Designing a small binder for a putative phage head-tail adaptor

An arginine on one strand of this target, a putative phage head-tail adaptor, meets two helices of the starting minibinder at once, forming a salt bridge with one and a hydrogen bond with the other. All structures and binding effects described here are computed, and none has been measured.

Target sequence: MADNRSAGSLYYKVALYKREMVSDGMGNEVGQWVEQFQTRAEFIHLRGGESVLAARLQGKHTQVIRVRNSSNTRLISTDWMLRDVRTGKSFNIRDIEHEVNRQFISLTCESGVATG

Starting binder sequence: PDAAEVRRVLRELAEQAEELGRSGAAPLADAMIEYLQGYSLDVLREALRVVRRMKANAKTSDERFDLQTAEEMVEQAIDLKERQ

A model of the two together, with the target as the first chain:
Amino acid sequence: MADNRSAGSLYYKVALYKREMVSDGMGNEVGQWVEQFQTRAEFIHLRGGESVLAARLQGKHTQVIRVRNSSNTRLISTDWMLRDVRTGKSFNIRDIEHEVNRQFISLTCESGVATG
Amino acid sequence: PDAAEVRRVLRELAEQAEELGRSGAAPLADAMIEYLQGYSLDVLREALRVVRRMKANAKTSDERFDLQTAEEMVEQAIDLKERQ
Repeated sequence: MADNRSAGSLYYKVALYKREMVSDGMGNEVGQWVEQFQTRAEFIHLRGGESVLAARLQGKHTQVIRVRNSSNTRLISTDWMLRDVRTGKSFNIRDIEHEVNRQFISLTCESGVATG
Repeated sequence: PDAAEVRRVLRELAEQAEELGRSGAAPLADAMIEYLQGYSLDVLREALRVVRRMKANAKTSDERFDLQTAEEMVEQAIDLKERQ
């Protein structure tokens, strides 16, 4: 089997943000997005163009984003946010899969992030 | 660990991380990770410590990103050697 995805596929640069809660001094907590690190990433082209087209017509864009497994990327959780550094496009992280060979982590993301 | 070897690892990492930052070429990272496995764990661990210190002291975002890339390559090389 010749899977060459690891060969030159980590073209994108992404920034990972953790939501940190800060007291407002009034008994409320206010969230802030705090950048944790940047890393290289592969944006996986989803097959089945019909379902991708349908999601786009509904204003939803699912993107699988693949990063190298490291001490930093192992900290990513589904309440973090990811930003494409080049375009500024933001993604919510919905699911995290550690690949079997432990060299990569796949993130199932949705674009059009509403900040909360 | 041998200081000359540590210095050599750091030089190669800096060159490869800079090129990877420009191109995003995963094959270069994989080749570098394989190359690094030829060094002892003591050398790689010292290189990692230095890379992390340099990253903490980086003055630009590009410099910090290159060092982050180097950190990732050394970490994976160490992980692979430890699993052998």

That arginine is target R68, and its partners are binder D30 on helix 2 and Q76 on helix 4. Each variant carries one replacement in the binder and is compared with the parent, the best design so far.

Problem. How does F65S, in helix 4, compare with the starting design?

Solution. Predicted binding is weaker. The phenylalanine lies against target K13, Q38, T39 and R40, whereas serine reaches only K13. Binder Q68 gains contact with target T39, but this apparently cannot make up for the ring's broad surface.

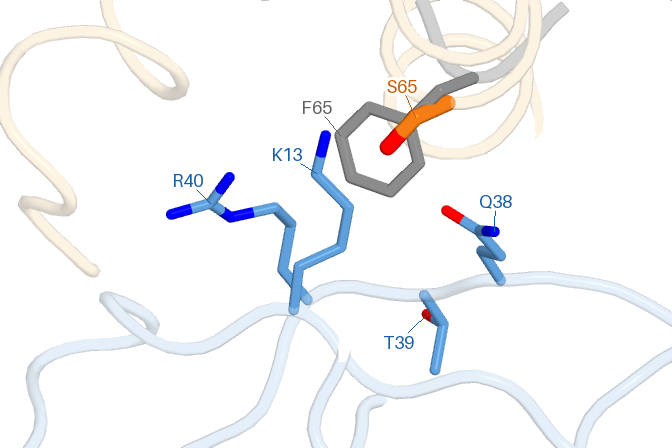
F65S beside target K13, Q38, T39 and R40, with the old side chain gray, the new one orange and target residues blue. Throughout, dashed lines are the polar contacts of just the one model drawn; the text goes by what most predictions agree on, which may be fewer bonds.

Problem. What does I33M do in helix 2?

Solution. It is predicted to be very harmful. Isoleucine only grazes target R68, and with methionine the binder has no reliable placement. So slight a contact does not explain the result, though the branched side chain may support the binder's own packing.

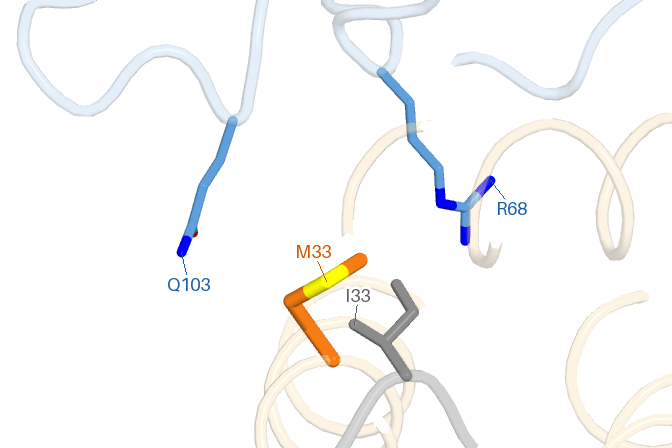
I33M with target R68 and Q103.

Problem. What follows from E72A in helix 4?

Solution. This variant scores far below the parent. The glutamate hydrogen-bonds to target T39 and rests against S70. Alanine has neither the reach nor a polar tip, which may be why no dependable complex emerges.

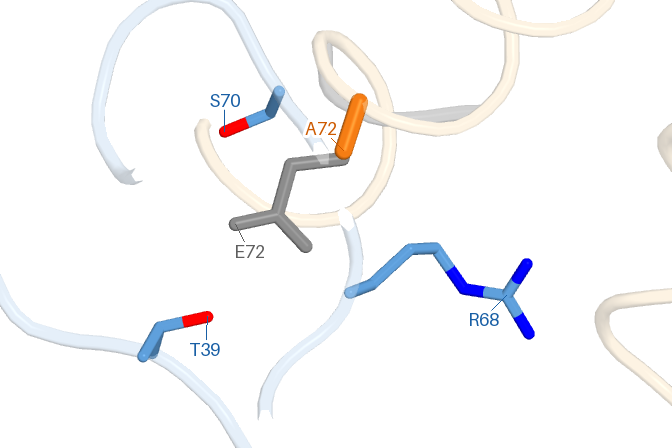
E72A with target T39, R68 and S70.

Problem. How does D62P, also in helix 4, fare?

Solution. It is expected to hurt. Aspartate just brushes target K13, and proline makes no consistent contact. Losing a negative charge near the lysine could matter, as could proline's tendency to disturb a helix.

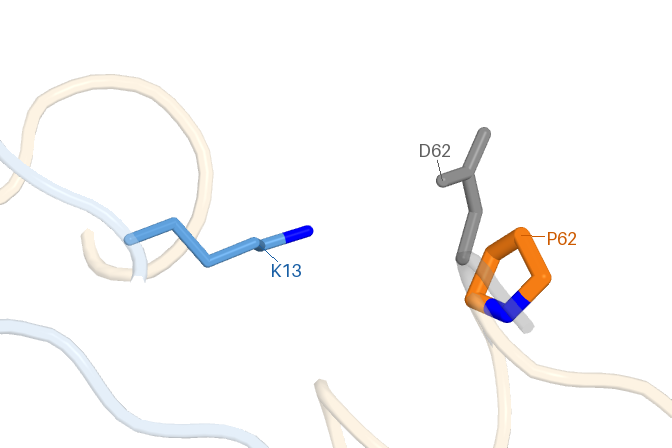
D62P near target K13.

Problem. What is the effect of D30S in helix 2?

Solution. Predicted binding is much weaker. Serine is neutral and cannot reproduce the aspartate's salt bridge with target R68. The binder's placement becomes uncertain, suggesting that this charge pair anchors it.

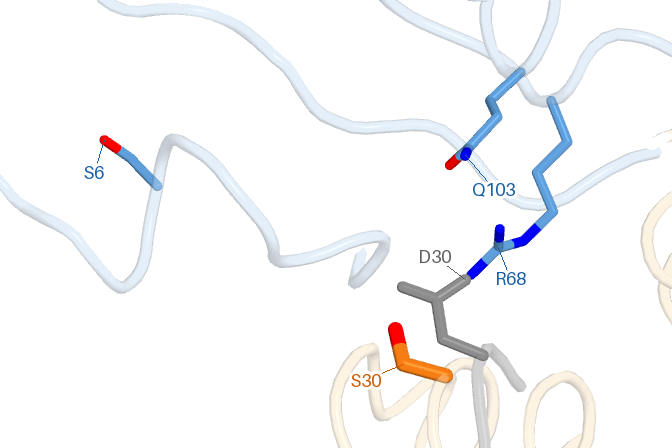
D30S with target S6, R68 and Q103.

Problem. E75Q exchanges an acid for its amide in helix 4. What happens?

Solution. The replacement is expected to hurt badly. Glutamate hydrogen-bonds to both the backbone and the side chain of target S71, while the glutamine variant has no trustworthy pose. The two are similar in size, so the charged carboxylate, with both oxygens accepting hydrogen bonds, probably matters.

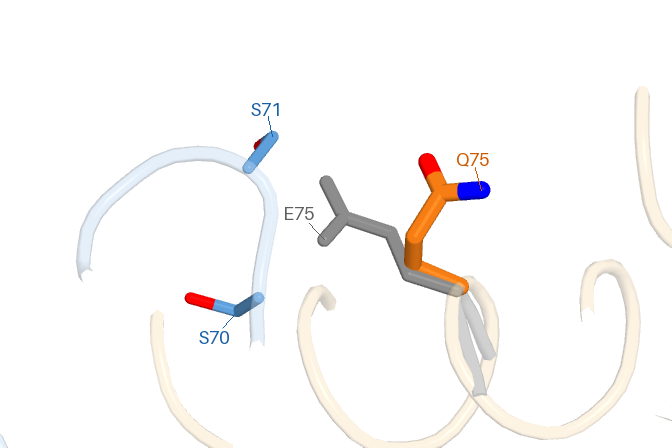
E75Q near target S70 and S71, with the variant laid onto the parent's pose.

Problem. What does the smaller side chain of I33A do in helix 2?

Solution. The variant scores far below the parent. The light touch on target R68 gives way to an unsettled complex, as with methionine. Isoleucine's particular shape seems to count, although its target contact alone does not show why.

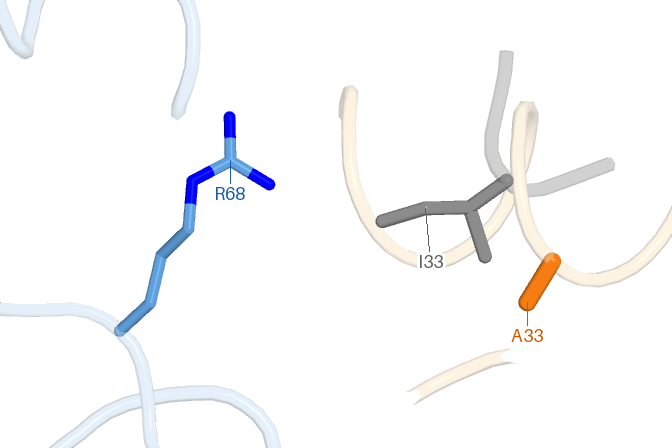
I33A beside target R68.

Problem. How does E75T compare in helix 4?

Solution. Predicted binding is far weaker, with no well-defined arrangement of the two proteins. Threonine can hydrogen-bond, but it is short and uncharged, and likely cannot replace glutamate's grip on target S71.

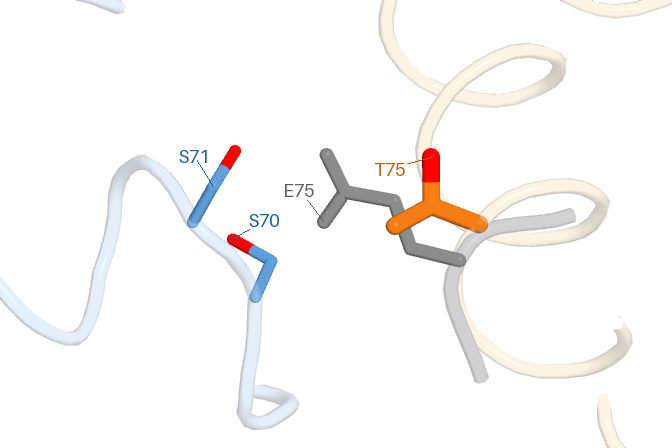
E75T with target S70 and S71.

Problem. A26K places a long, positive side chain in helix 2. What is the result?

Solution. It is predicted to be helpful. Alanine touches target L10, whereas lysine lies against G8 and F104. The gain plausibly comes from its hydrocarbon stem reaching the aromatic ring. The A26K variant becomes the parent.

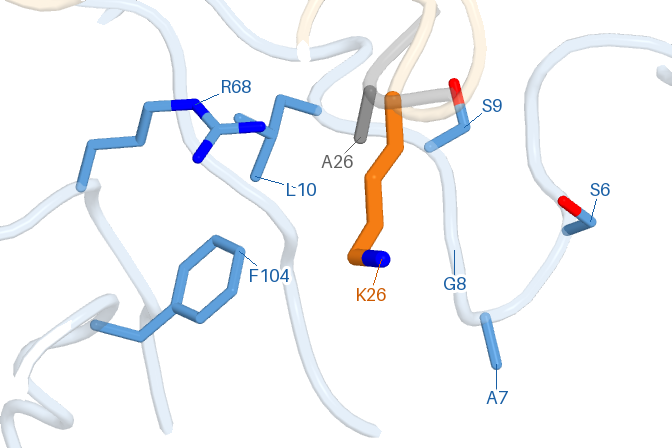
A26K with target G8, L10, F104 and neighbouring residues.

Problem. E72D shortens an acid in helix 4 by one carbon. How does it fare?

Solution. It scores far below the new parent and cannot be placed with confidence. The charge is retained, so glutamate's length appears necessary for bonding to target T39 while lying against S70.

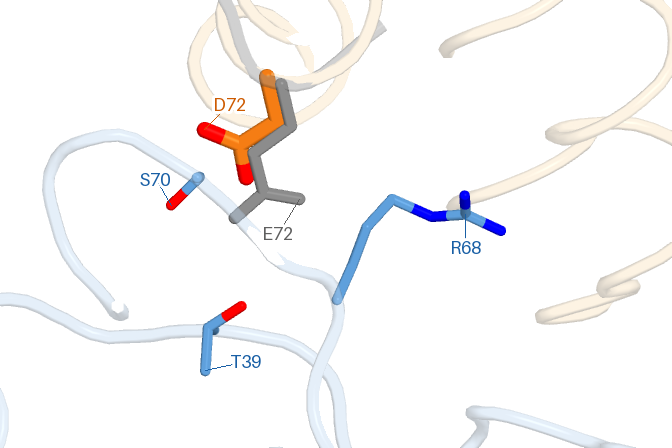
E72D with target T39, R68 and S70.

Problem. What does the same shortening do next door, in E71D?

Solution. It is predicted to be very harmful. Glutamate hydrogen-bonds to target N72, but aspartate holds no lasting contact, presumably for lack of reach. Binder Q68 also loses target F37 and Q38, and the backbone bond from binder G24 moves from target L10 to Y11. New contacts from binder L20 to target R40 and binder I33 to target R68 do not compensate.

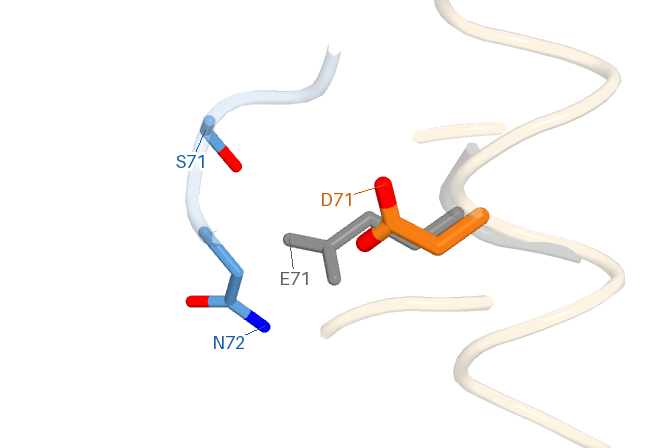
E71D with target S71 and N72.

Problem. R83D reverses a charge near the end of helix 4. What follows?

Solution. Predicted binding is weaker. The arginine lies against target R102 despite their like charges, and aspartate forms a salt bridge there instead. However, binder D79 loses its own bridge to that residue. The variant seems merely to trade one bridge for another while giving up the arginine's packing.

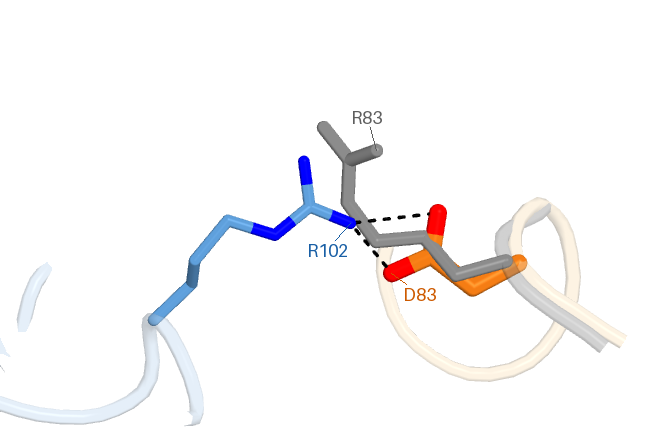
R83D beside target R102.

Problem. What happens with D30A in helix 2?

Solution. This is expected to hurt severely. Alanine cannot form the salt bridge to target R68, and no convincing pose remains. Serine and alanine now point to the same inference, that this position needs its negative charge.

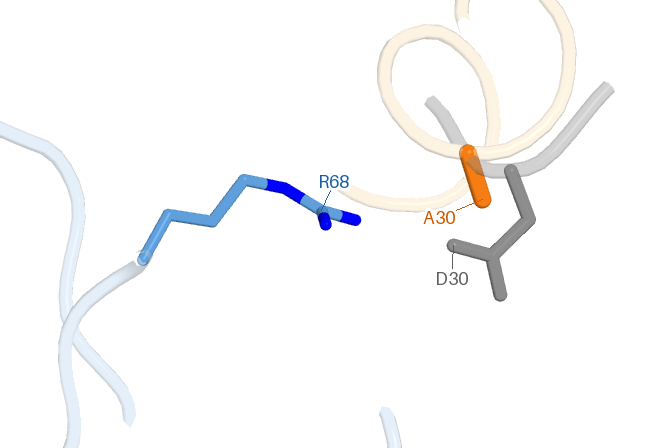
D30A near target R68, with the variant laid onto the parent's pose.

Problem. How does E72Q, which keeps the side chain's length, fare in helix 4?

Solution. It scores far below the parent. Glutamine preserves the hydrogen bond to target T39 and the contact with S70, yet binder Q68 loses target F37 and binder E71 loses its bond to target N72. Taken with alanine and aspartate, this suggests that both length and charge matter, perhaps because target R68 is nearby.

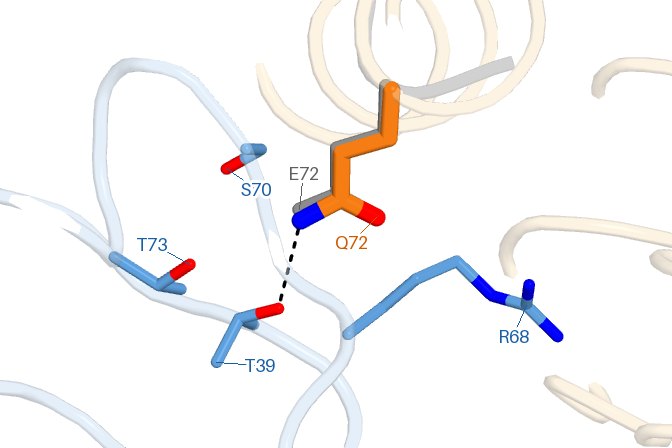
E72Q with target T39, R68, S70 and T73.

Problem. K26R exchanges one positive side chain for another in helix 2. What is the effect?

Solution. Predicted binding is stronger. Lysine touches target G8 and F104; arginine keeps F104, adds Y11 and forms a salt bridge with E42, which probably outweighs its closeness to the positive R66. Backbone bonds also shift: binder L20 replaces G21 at target R40, binder G24 moves from target L10 to Y11, and binder Q68 releases target Q38. Binder I33 now rests on target R68. The K26R variant becomes the parent.

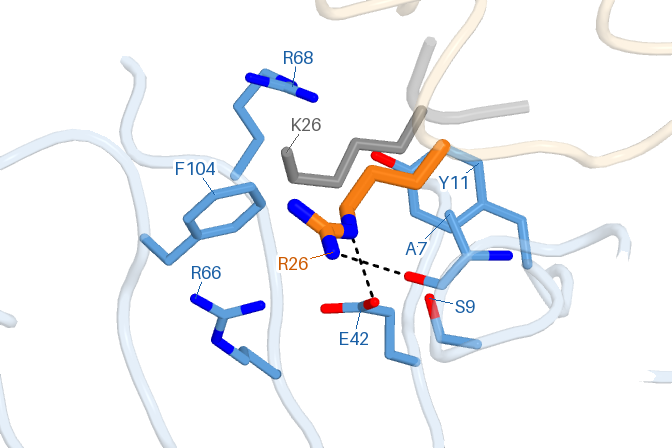
K26R with target Y11, E42, R66, F104 and neighbouring residues.

Problem. What does adding an acid to helix 4 with T69E do?

Solution. It is predicted to be harmful. Threonine hydrogen-bonds to target R40, and glutamate instead lies against it and forms a salt bridge. Binder Q68 regains its bond to the backbone of target Q38, but binder D62 loses a salt bridge with target K13. As with R83D, the new charge pair may be offset by the one lost.

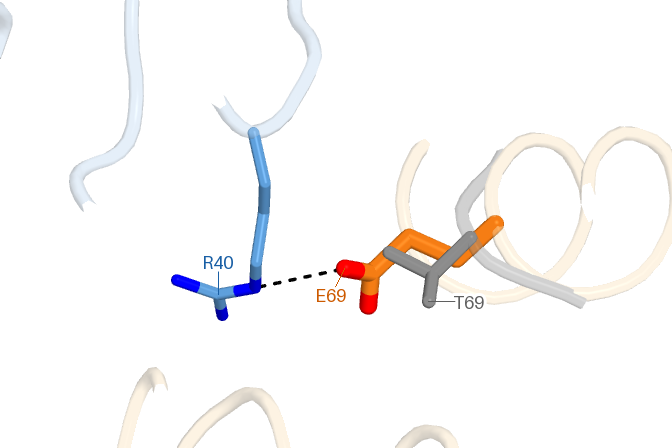
T69E beside target R40.

Problem. How does E75A in helix 4 compare?

Solution. Predicted binding is much weaker, and the binder's position is unresolved. Alanine cannot make the side-chain hydrogen bonds that glutamate forms with target S71, against which it also packs. Glutamine, threonine and alanine all lack the carboxylate, the likely common cause.

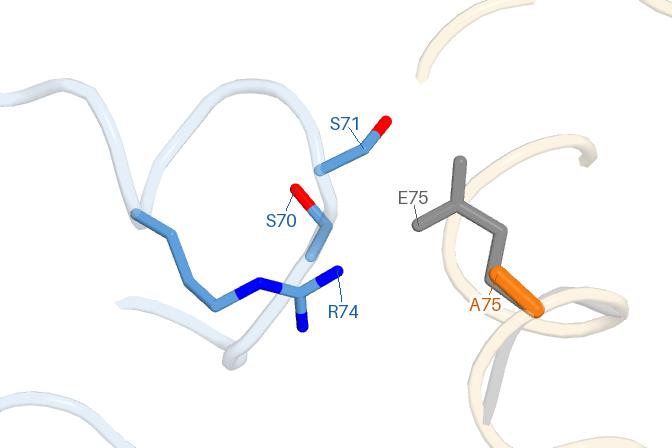
E75A near target S70, S71 and R74, with the variant laid onto the parent's pose.

Problem. F65L keeps a hydrophobic side chain in helix 4. What is the outcome?

Solution. The variant scores far below the parent. Leucine touches the same target residues, K13, Q38, T39 and R40, but the binder shifts. Binder G24 and R26 lose target Y11, and the backbone of binder L20 switches from target R40 to R68. Binder R22 forms a backbone bond with target L10 while approaching the like-charged R40. The flat ring may therefore help set the binder's orientation.

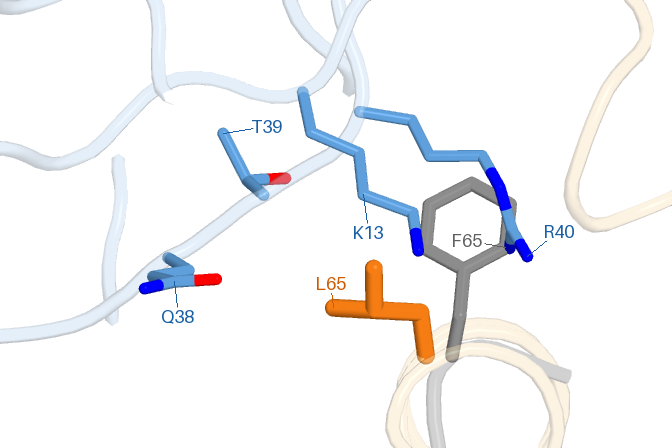
F65L with target K13, Q38, T39 and R40, with the parent laid onto the variant's pose.

Problem. What does G24P do in the loop between helices 1 and 2?

Solution. It is expected to help. Glycine makes a backbone hydrogen bond with target Y11, whereas proline packs against that tyrosine. Binder L80 gains contact with target Q103, and binder T69 loses its bond to target R40. Proline often sits well against aromatic rings and may also stiffen the loop. This replacement is kept.

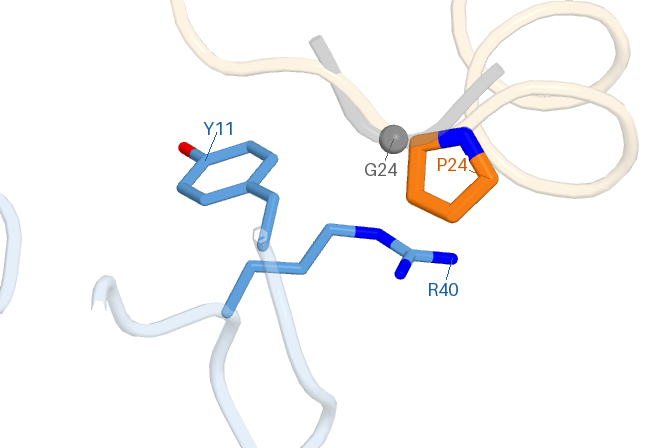
G24P with target Y11 and R40.

The best design overall is G24P/A26R. It scores far above the starting design, and its interface is predicted with confidence.

Final binder sequence: PDAAEVRRVLRELAEQAEELGRSPARPLADAMIEYLQGYSLDVLREALRVVRRMKANAKTSDERFDLQTAEEMVEQAIDLKERQ

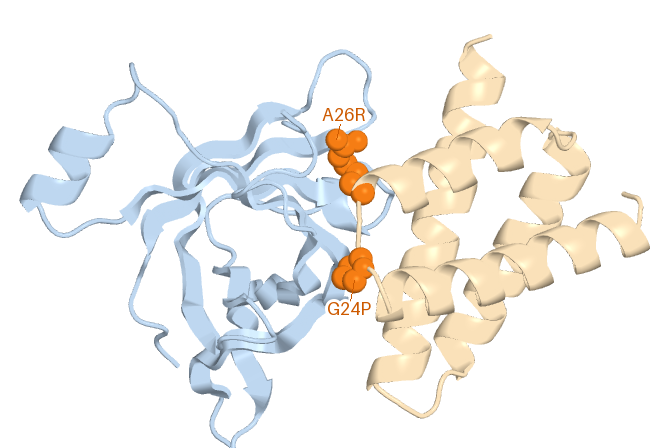
The final complex, with the target pale blue, the binder pale orange and side chains that differ from the start as orange spheres.

For this target, the predictions favor a binder with acids at specific positions: D30 for target R68, and full-length glutamates at 71, 72 and 75 for target N72, T39 and S71, respectively. They favor the aromatic ring of binder F65 over the target's K13 and Q38 to R40, and branched I33 beside target R68. Around target Y11, they prefer proline at binder position 24 and arginine at 26, which also reaches target E42 and F104. Binder Q68, Q76 and L80 add contacts in the model but were not varied.

The changes to avoid, on these predictions, are neutralizing or shortening the key acids, reshaping binder F65 or I33, and placing proline at binder position 62. New acids at binder positions 69 and 83 are also disfavored, each gaining a salt bridge while another disappears.